Nanobody design against a sterol carrier protein

A leucine on one of the target's helices stands out at this site, with three side chains of the starting nanobody gathered around it. The target is a sterol carrier protein from Nocardioides faecalis, possibly a single domain of it. All structures and outcomes here are model predictions, untested by experiment.

Target sequence: MGFKDADEVRHFVGGVFLTGFAHPEIGPRLRDSAVVLRLVFTEPASELVVDMPGGRIGAAEDLPEPTVVMRVKAAFANAYFQGRLNLPLAIARRQIAVEGALGGVLKLAPLSAILVPDYVASLRAERRDDLIVR

Starting nanobody: QVQLQESGGGLVQPGGSLRLSCAASGLTGRIKAMSWYRQAPGKERELVATTTVFFAKPQYADSVKGRFTISRDNAKNTVSLQMNSLKPEDTAVYYCNLWLGSSSYYEQYWGQGTQVTVSS

Predicted starting complex, target first:
Amino acid sequence: MGFKDADEVRHFVGGVFLTGFAHPEIGPRLRDSAVVLRLVFTEPASELVVDMPGGRIGAAEDLPEPTVVMRVKAAFANAYFQGRLNLPLAIARRQIAVEGALGGVLKLAPLSAILVPDYVASLRAERRDDLIVR
Amino acid sequence: QVQLQESGGGLVQPGGSLRLSCAASGLTGRIKAMSWYRQAPGKERELVATTTVFFAKPQYADSVKGRFTISRDNAKNTVSLQMNSLKPEDTAVYYCNLWLGSSSYYEQYWGQGTQVTVSS
Repeated sequence: MGFKDADEVRHFVGGVFLTGFAHPEIGPRLRDSAVVLRLVFTEPASELVVDMPGGRIGAAEDLPEPTVVMRVKAAFANAYFQGRLNLPLAIARRQIAVEGALGGVLKLAPLSAILVPDYVASLRAERRDDLIVR
Repeated sequence: QVQLQESGGGLVQPGGSLRLSCAASGLTGRIKAMSWYRQAPGKERELVATTTVFFAKPQYADSVKGRFTISRDNAKNTVSLQMNSLKPEDTAVYYCNLWLGSSSYYEQYWGQGTQVTVSS
């Protein structure tokens, strides 16, 4: 079973970025980047903007113009934050469609590995063990 | 309106201890993270200690590990920072930081800061 609705996608995916901003080693790396990432999800449809320099997570109308837009099924994003999807490979295989400045995102992508345990813990804490990829 | 009230700062000699407290009120969502930052004169604000609802353990800056302990009282929406073995390098304004989850989605709030001075 996948994510229930758009709000749940934003909740869990946004939670990863929140955890990153609140991390003593990762947070500065995010804020020092020039990345404004727009994530456009399908199945279910959802959207989230992460303003790395501003340290903000929210809706497109409230945040700066994105430097990069990534379009992806919510299930692939779920797998990515569990360490089960290689970002460059997923782009090459068209599992993730990218518009804009990808280089900044690729520099930050290795940091997501550090947060895998926290992402999995967030799924368990909210009784969504069914989303854990085995 | 969301408000963060810090307390517990002051003047202390090297090797001493202080306990900072931050109480959150007026919440418009669920608390997702509470953290302490500090800013020394002429330096950028840095994260000192943080706890989120999903971390198994709190996270600390390397410079304070083993000396500082963050703790959270969920019933009172309060986060505390126990600072032991204080050094002159710990002198800074300490700021409470709060992340809330709501429909707009994650929002961040800052306290006004409390001064900690470690000096002979």

Residues are numbered sequentially along each chain, not by an antibody scheme. Each candidate is compared with the parent sequence, the best design so far.

1. What do S104G and Y105W do in the binder's CDR3 loop? S104 grazes target I57 and G58, while Y105 rests on target R10. Result: The candidate is predicted to boost binding and becomes the parent sequence. W105 keeps R10 and also reaches target G58 and A59. The larger ring probably spans these surfaces better, and glycine may help the loop turn.

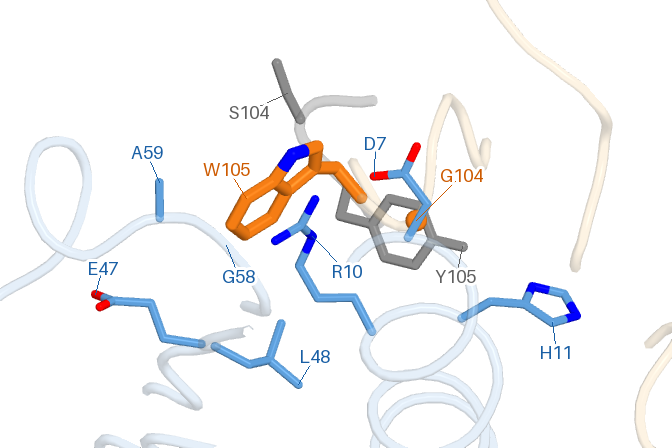
Y105W and S104G near target R10, G58 and A59, with old side chains in gray, new ones in orange and target residues in blue. These views use one predicted model apiece and draw its polar contacts as dashes; the discussion ignores those that don't recur across predictions.

2. How do S103Y and Q108L fare in CDR3? S103 lightly touches target D7 and R10, and Q108 hydrogen-bonds to the backbone of target G55. Result: The candidate comes out far behind in the prediction. Y103 lies against D7, but leucine's side chain cannot hydrogen-bond, and binder W99 loses target F21. Giving up the bond to G55 may loosen the loop.

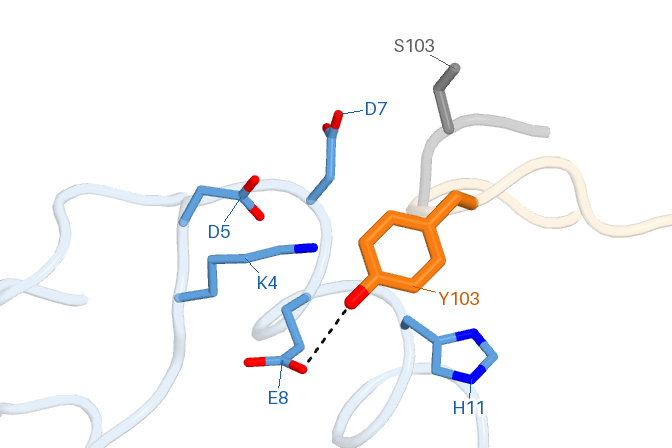
S103Y beside target D7, E8 and H11.

3. What follows from R30S in CDR1 and G101E in CDR3? Neither original residue keeps steady contact with the target. Result: This pair comes out ahead in the prediction and is carried forward. E101 hydrogen-bonds to target H11, and the backbone of binder S103 now bonds to target R10. S30 makes no lasting contact, so glutamate pairing with histidine is the likelier explanation.

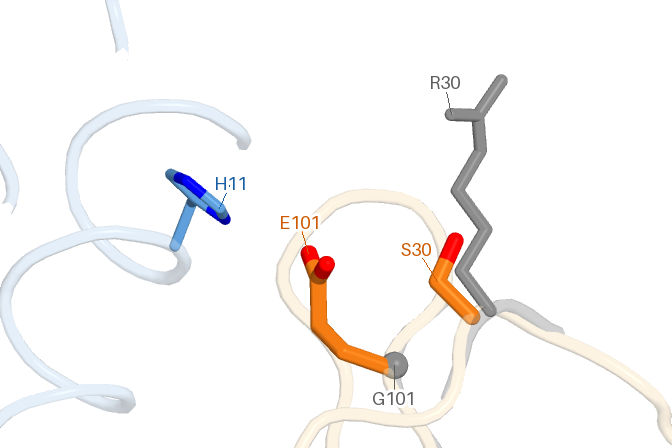
G101E and R30S, shown with target H11.

4. What happens with G104L and W105F? Binder G104 skims target D7, R10 and H11, while W105 covers R10, G58 and A59. Result: The swaps are predicted to diminish binding. F105 retains only G58, L104 just brushes R10, and the bond from binder S103 to R10 disappears. The smaller ring may fall short, or leucine may restrict the turn.

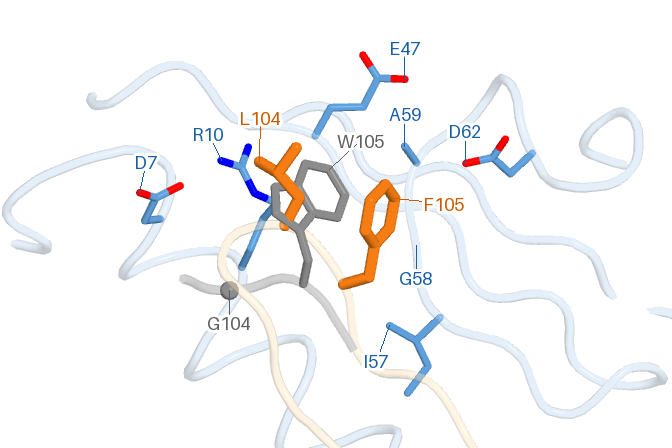
W105F and G104L near target R10, G58 and A59.

5. How does the binder respond to F54M in CDR2 and Y106T in CDR3? F54 lies against target G15, L18, T19 and S122. Y106 contacts target H11, G14, G15, L18 and I57, with hydrogen bonds to the H11 and G15 backbone. Result: A large drop in binding is predicted. M54 keeps G15 and S122, but T106 only grazes L18 and I57. The side-chain-free glycines of this helix leave room for a ring, which threonine is probably too short to fill.

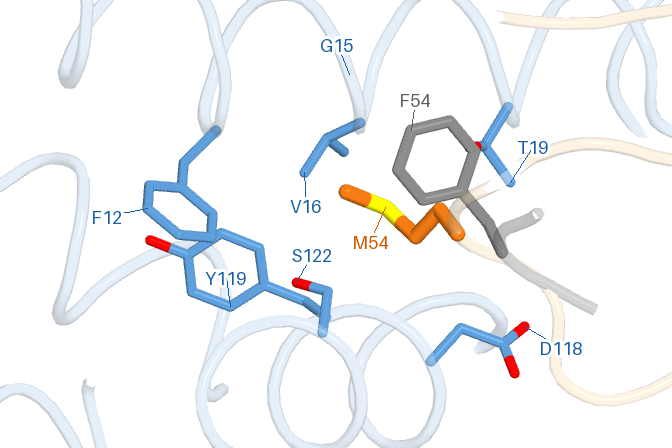
F54M among target G15, T19 and S122.

6. What about F54L and F55Y in CDR2? F54 has the same contacts as above, and F55 rests on target T19, H23 and D118. Result: The candidate comes out level in the prediction, so the parent sequence stays. L54 has no steady partner, while Y55 moves to target A121, S122 and A125. This loop seems able to settle in more than one way.

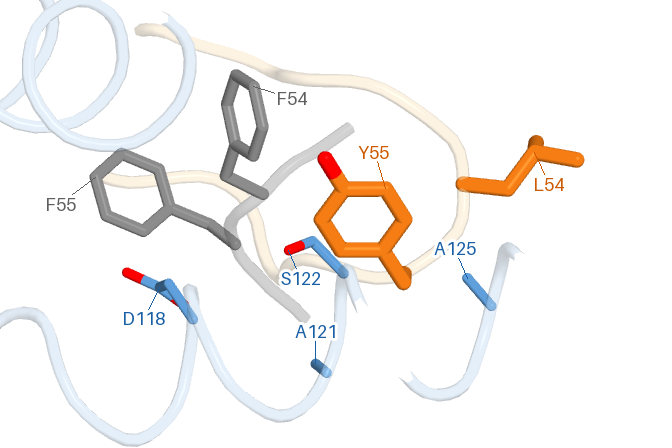
F55Y and F54L near target D118, A121, S122 and A125, with the old binder laid onto the new pose.

7. Where do W99I and Y106D lead? In CDR3, W99 sits on target L18, F21 and I57, next to the patch Y106 covers. Result: The candidate falls far behind in the prediction. The model cannot place it reliably, so no new contacts can be described. Removing both rings and bringing a charge to a nonpolar patch plausibly undoes the core of the interface.

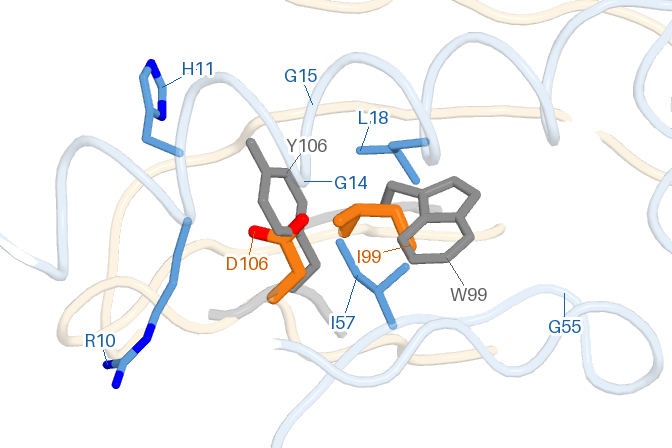
Y106D and W99I, shown with target H11, G15, L18 and I57.

8. What is the effect of W99M and W105H? The binder's W99 touches target L18, F21 and I57, and its W105 touches R10, G58 and A59. Result: Binding is predicted to diminish sharply, and the nanobody shifts position. M99 meets target R56 and I57, H105 hydrogen-bonds to target D7, and framework L47 leaves target A22 and H23. The broad tryptophan rings may help set the binder's orientation.

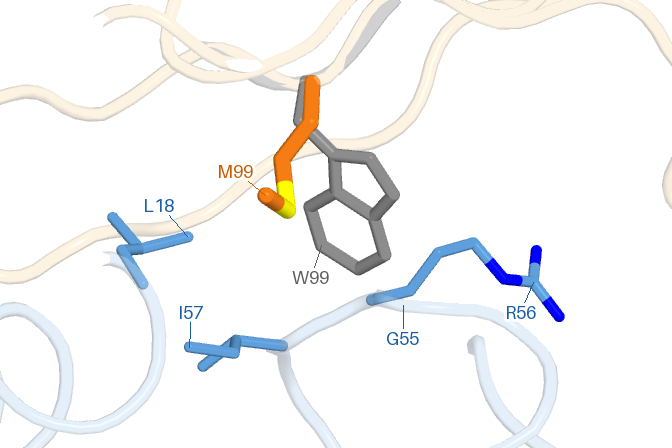
W99M near target L18, R56 and I57, with the old binder laid onto the new pose.

9. How do G104S and Y106G compare with the parent sequence? G104 only skims target D7, R10 and H11, whereas Y106 nestles against the helix from H11 to L18. Result: The prediction puts this candidate far behind. G106 merely brushes target I57, S104 lies loosely by target G58, A59 and D62, and binder E101 loses its bond to H11. The space vacated by tyrosine is the likely main cost.

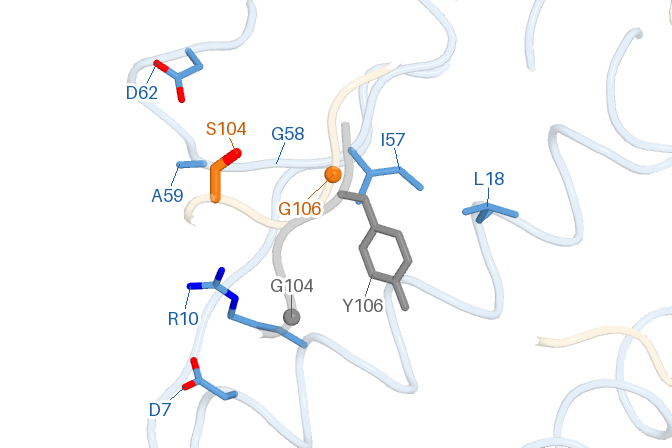
Y106G and G104S near target L18, I57, G58 and A59.

10. What comes of E101Y and Y106R? Binder E101 hydrogen-bonds to target H11, and Y106 fits over target G14 and G15. Result: The swaps are predicted to diminish binding greatly. No trustworthy arrangement of the complex emerges. Arginine is large, but its flexible, charged side chain is probably a poor stand-in for a flat ring, and losing glutamate may add to the damage.

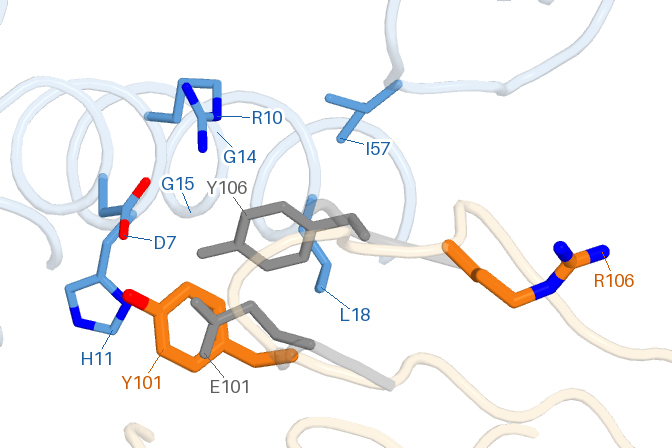
Y106R and E101Y near target H11, G14, G15 and L18, with the variant laid onto the earlier design's pose.

11. What do E101S and W105Y change? E101 bonds to target H11, while W105 spans target R10, G58 and A59. Result: The candidate comes out behind in the prediction. Y105 preserves all three contacts and adds target L48, but S101 has no steady partner. That points toward the missing bond to H11, although the swaps are not tested separately.

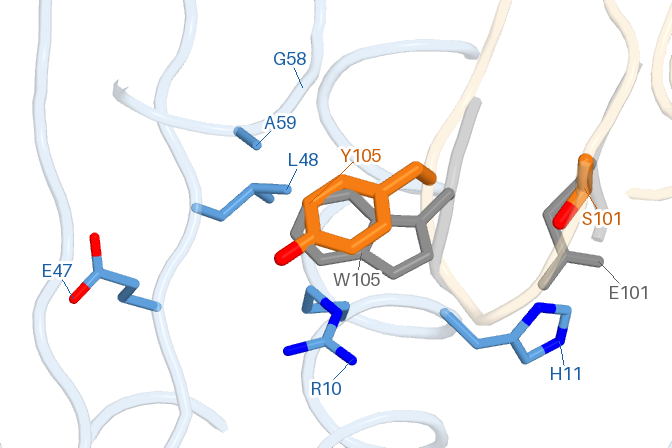
W105Y and E101S near target R10, H11, L48, G58 and A59.

12. How do T52L and F55K fare in CDR2? T52 just grazes target A22, and F55 lies against target T19, H23 and D118. Result: They are predicted to boost binding, and the candidate becomes the parent sequence. L52 rests on T19, and K55 forms a salt bridge with D118. Binder F54 moves toward target D118 and A121, while binder T50 gains a hydrogen bond to the A22 backbone. Leucine seems to take over the nonpolar contact as lysine complements the acid.

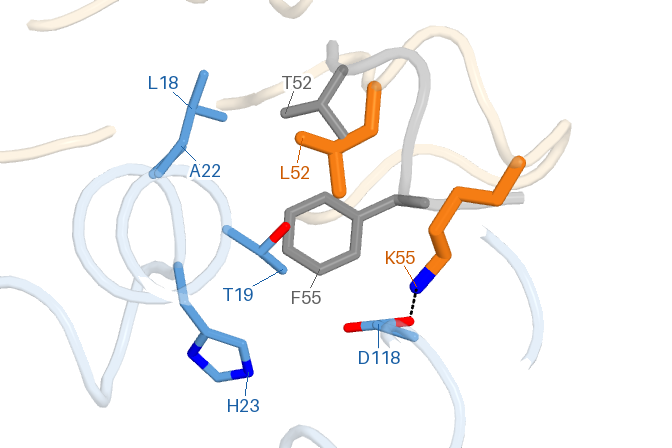
F55K and T52L near target T19, A22, H23 and D118.

13. What happens with M34A in CDR1 and W99Y in CDR3? M34 has no steady target contact, while W99 covers target L18, F21 and I57. Result: Here the prediction is for diminished binding. Y99 keeps L18 and hydrogen-bonds to target R31 and the G55 backbone, but gives up F21 and I57. Polar bonds may not repay the lost nonpolar contact, and A34 could also weaken the nanobody's own core.

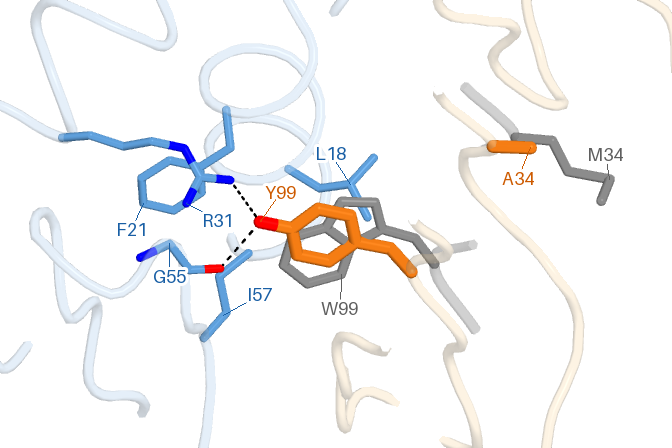
W99Y and M34A, shown with target L18, F21, R31, G55 and I57.

14. What follows from L52S and E101L? Binder L52 rests on target T19, and E101 both touches and hydrogen-bonds to target H11. Result: This candidate lands behind in the prediction. S52 loses steady contact, and the bond from binder T50 to target A22 goes too. L101 still touches H11 but cannot bond to it. Either swap could account for the decline.

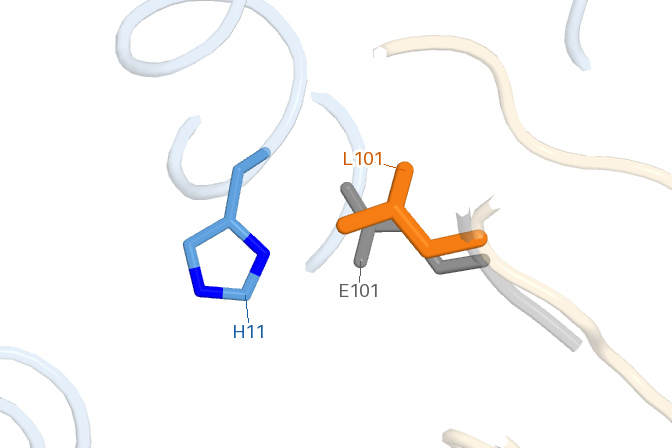
E101L beside target H11.

15. What is the effect of K32A in CDR1 and S103V in CDR3? K32 touches target L18 and forms a salt bridge with target E126, while the S103 backbone bonds to target R10. Result: Predicted binding is about unchanged, and the parent sequence stays. A32 only skims L18, and V103 lies against target D7. The lost polar contacts may be worth little, or valine may offset them.

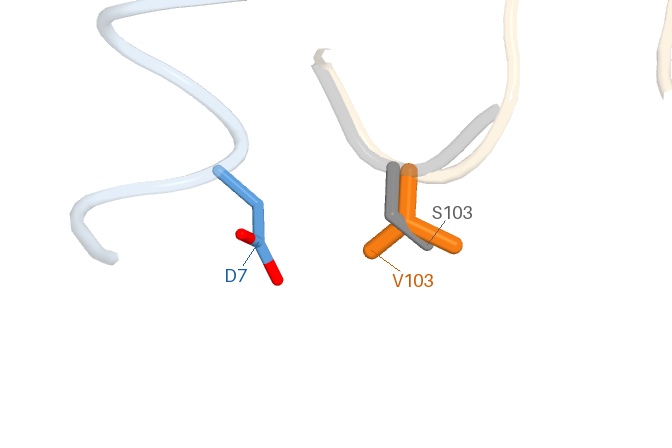
S103V beside target D7.

16. How does the binder respond to E101S and W105E? E101 pairs with target H11, and W105 lies across target R10, G58 and A59. Result: The pair is predicted to diminish binding. Both new residues only brush those partners, and binder S103 loses its bond to R10. Despite the opposite charges, E105 forms no salt bridge with R10, which suggests that this spot favors a ring.

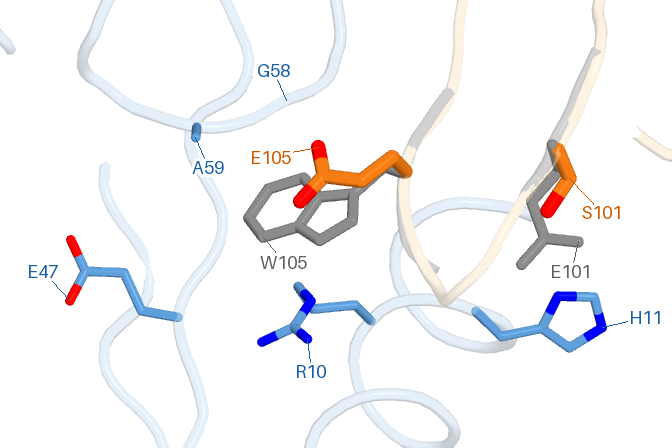
W105E and E101S near target R10, H11, G58 and A59.

The best design overall is candidate 12, carrying R30S, T52L, F55K, G101E, S104G and Y105W. It comes out far ahead of the start in the prediction, with a confidently modelled interface.

Final nanobody: QVQLQESGGGLVQPGGSLRLSCAASGLTGSIKAMSWYRQAPGKERELVATTLVFKAKPQYADSVKGRFTISRDNAKNTVSLQMNSLKPEDTAVYYCNLWLESSGWYEQYWGQGTQVTVSS

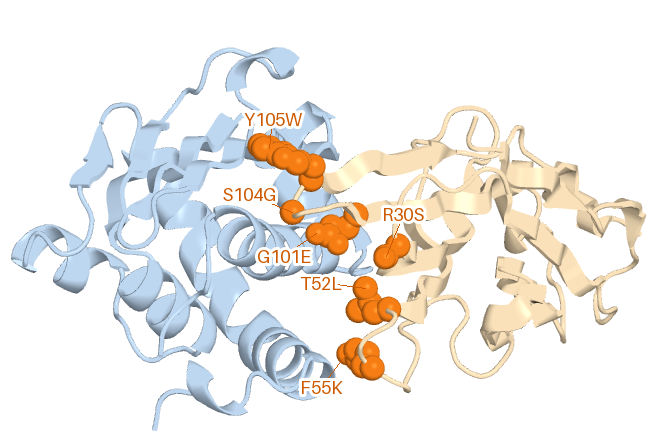
The whole final complex, with the target in pale blue, the binder in pale orange and side chains that differ from the start as orange spheres.

What does this target want from a binder? Every swap comes paired with another, so the roles of single residues are inferred. The predictions favor three aromatic side chains in CDR3: W99 on target L18, F21 and I57, Y106 over target G14 and G15, and W105 across target R10, G58 and A59. Around them, they favor binder glutamate at 101 for target H11, glycine at 104, and glutamine at 108 for the backbone of target G55. In CDR2, the preferred combination is nonpolar L52 against target T19 and positive K55 beside target D118, while binder positions 32 and 54 appear more tolerant.

The predictions argue most strongly against small or charged replacements for binder Y106 and against nonaromatic residues at 99. They also disfavor smaller side chains at 105 and giving up the hydrogen bonds made by E101 and Q108.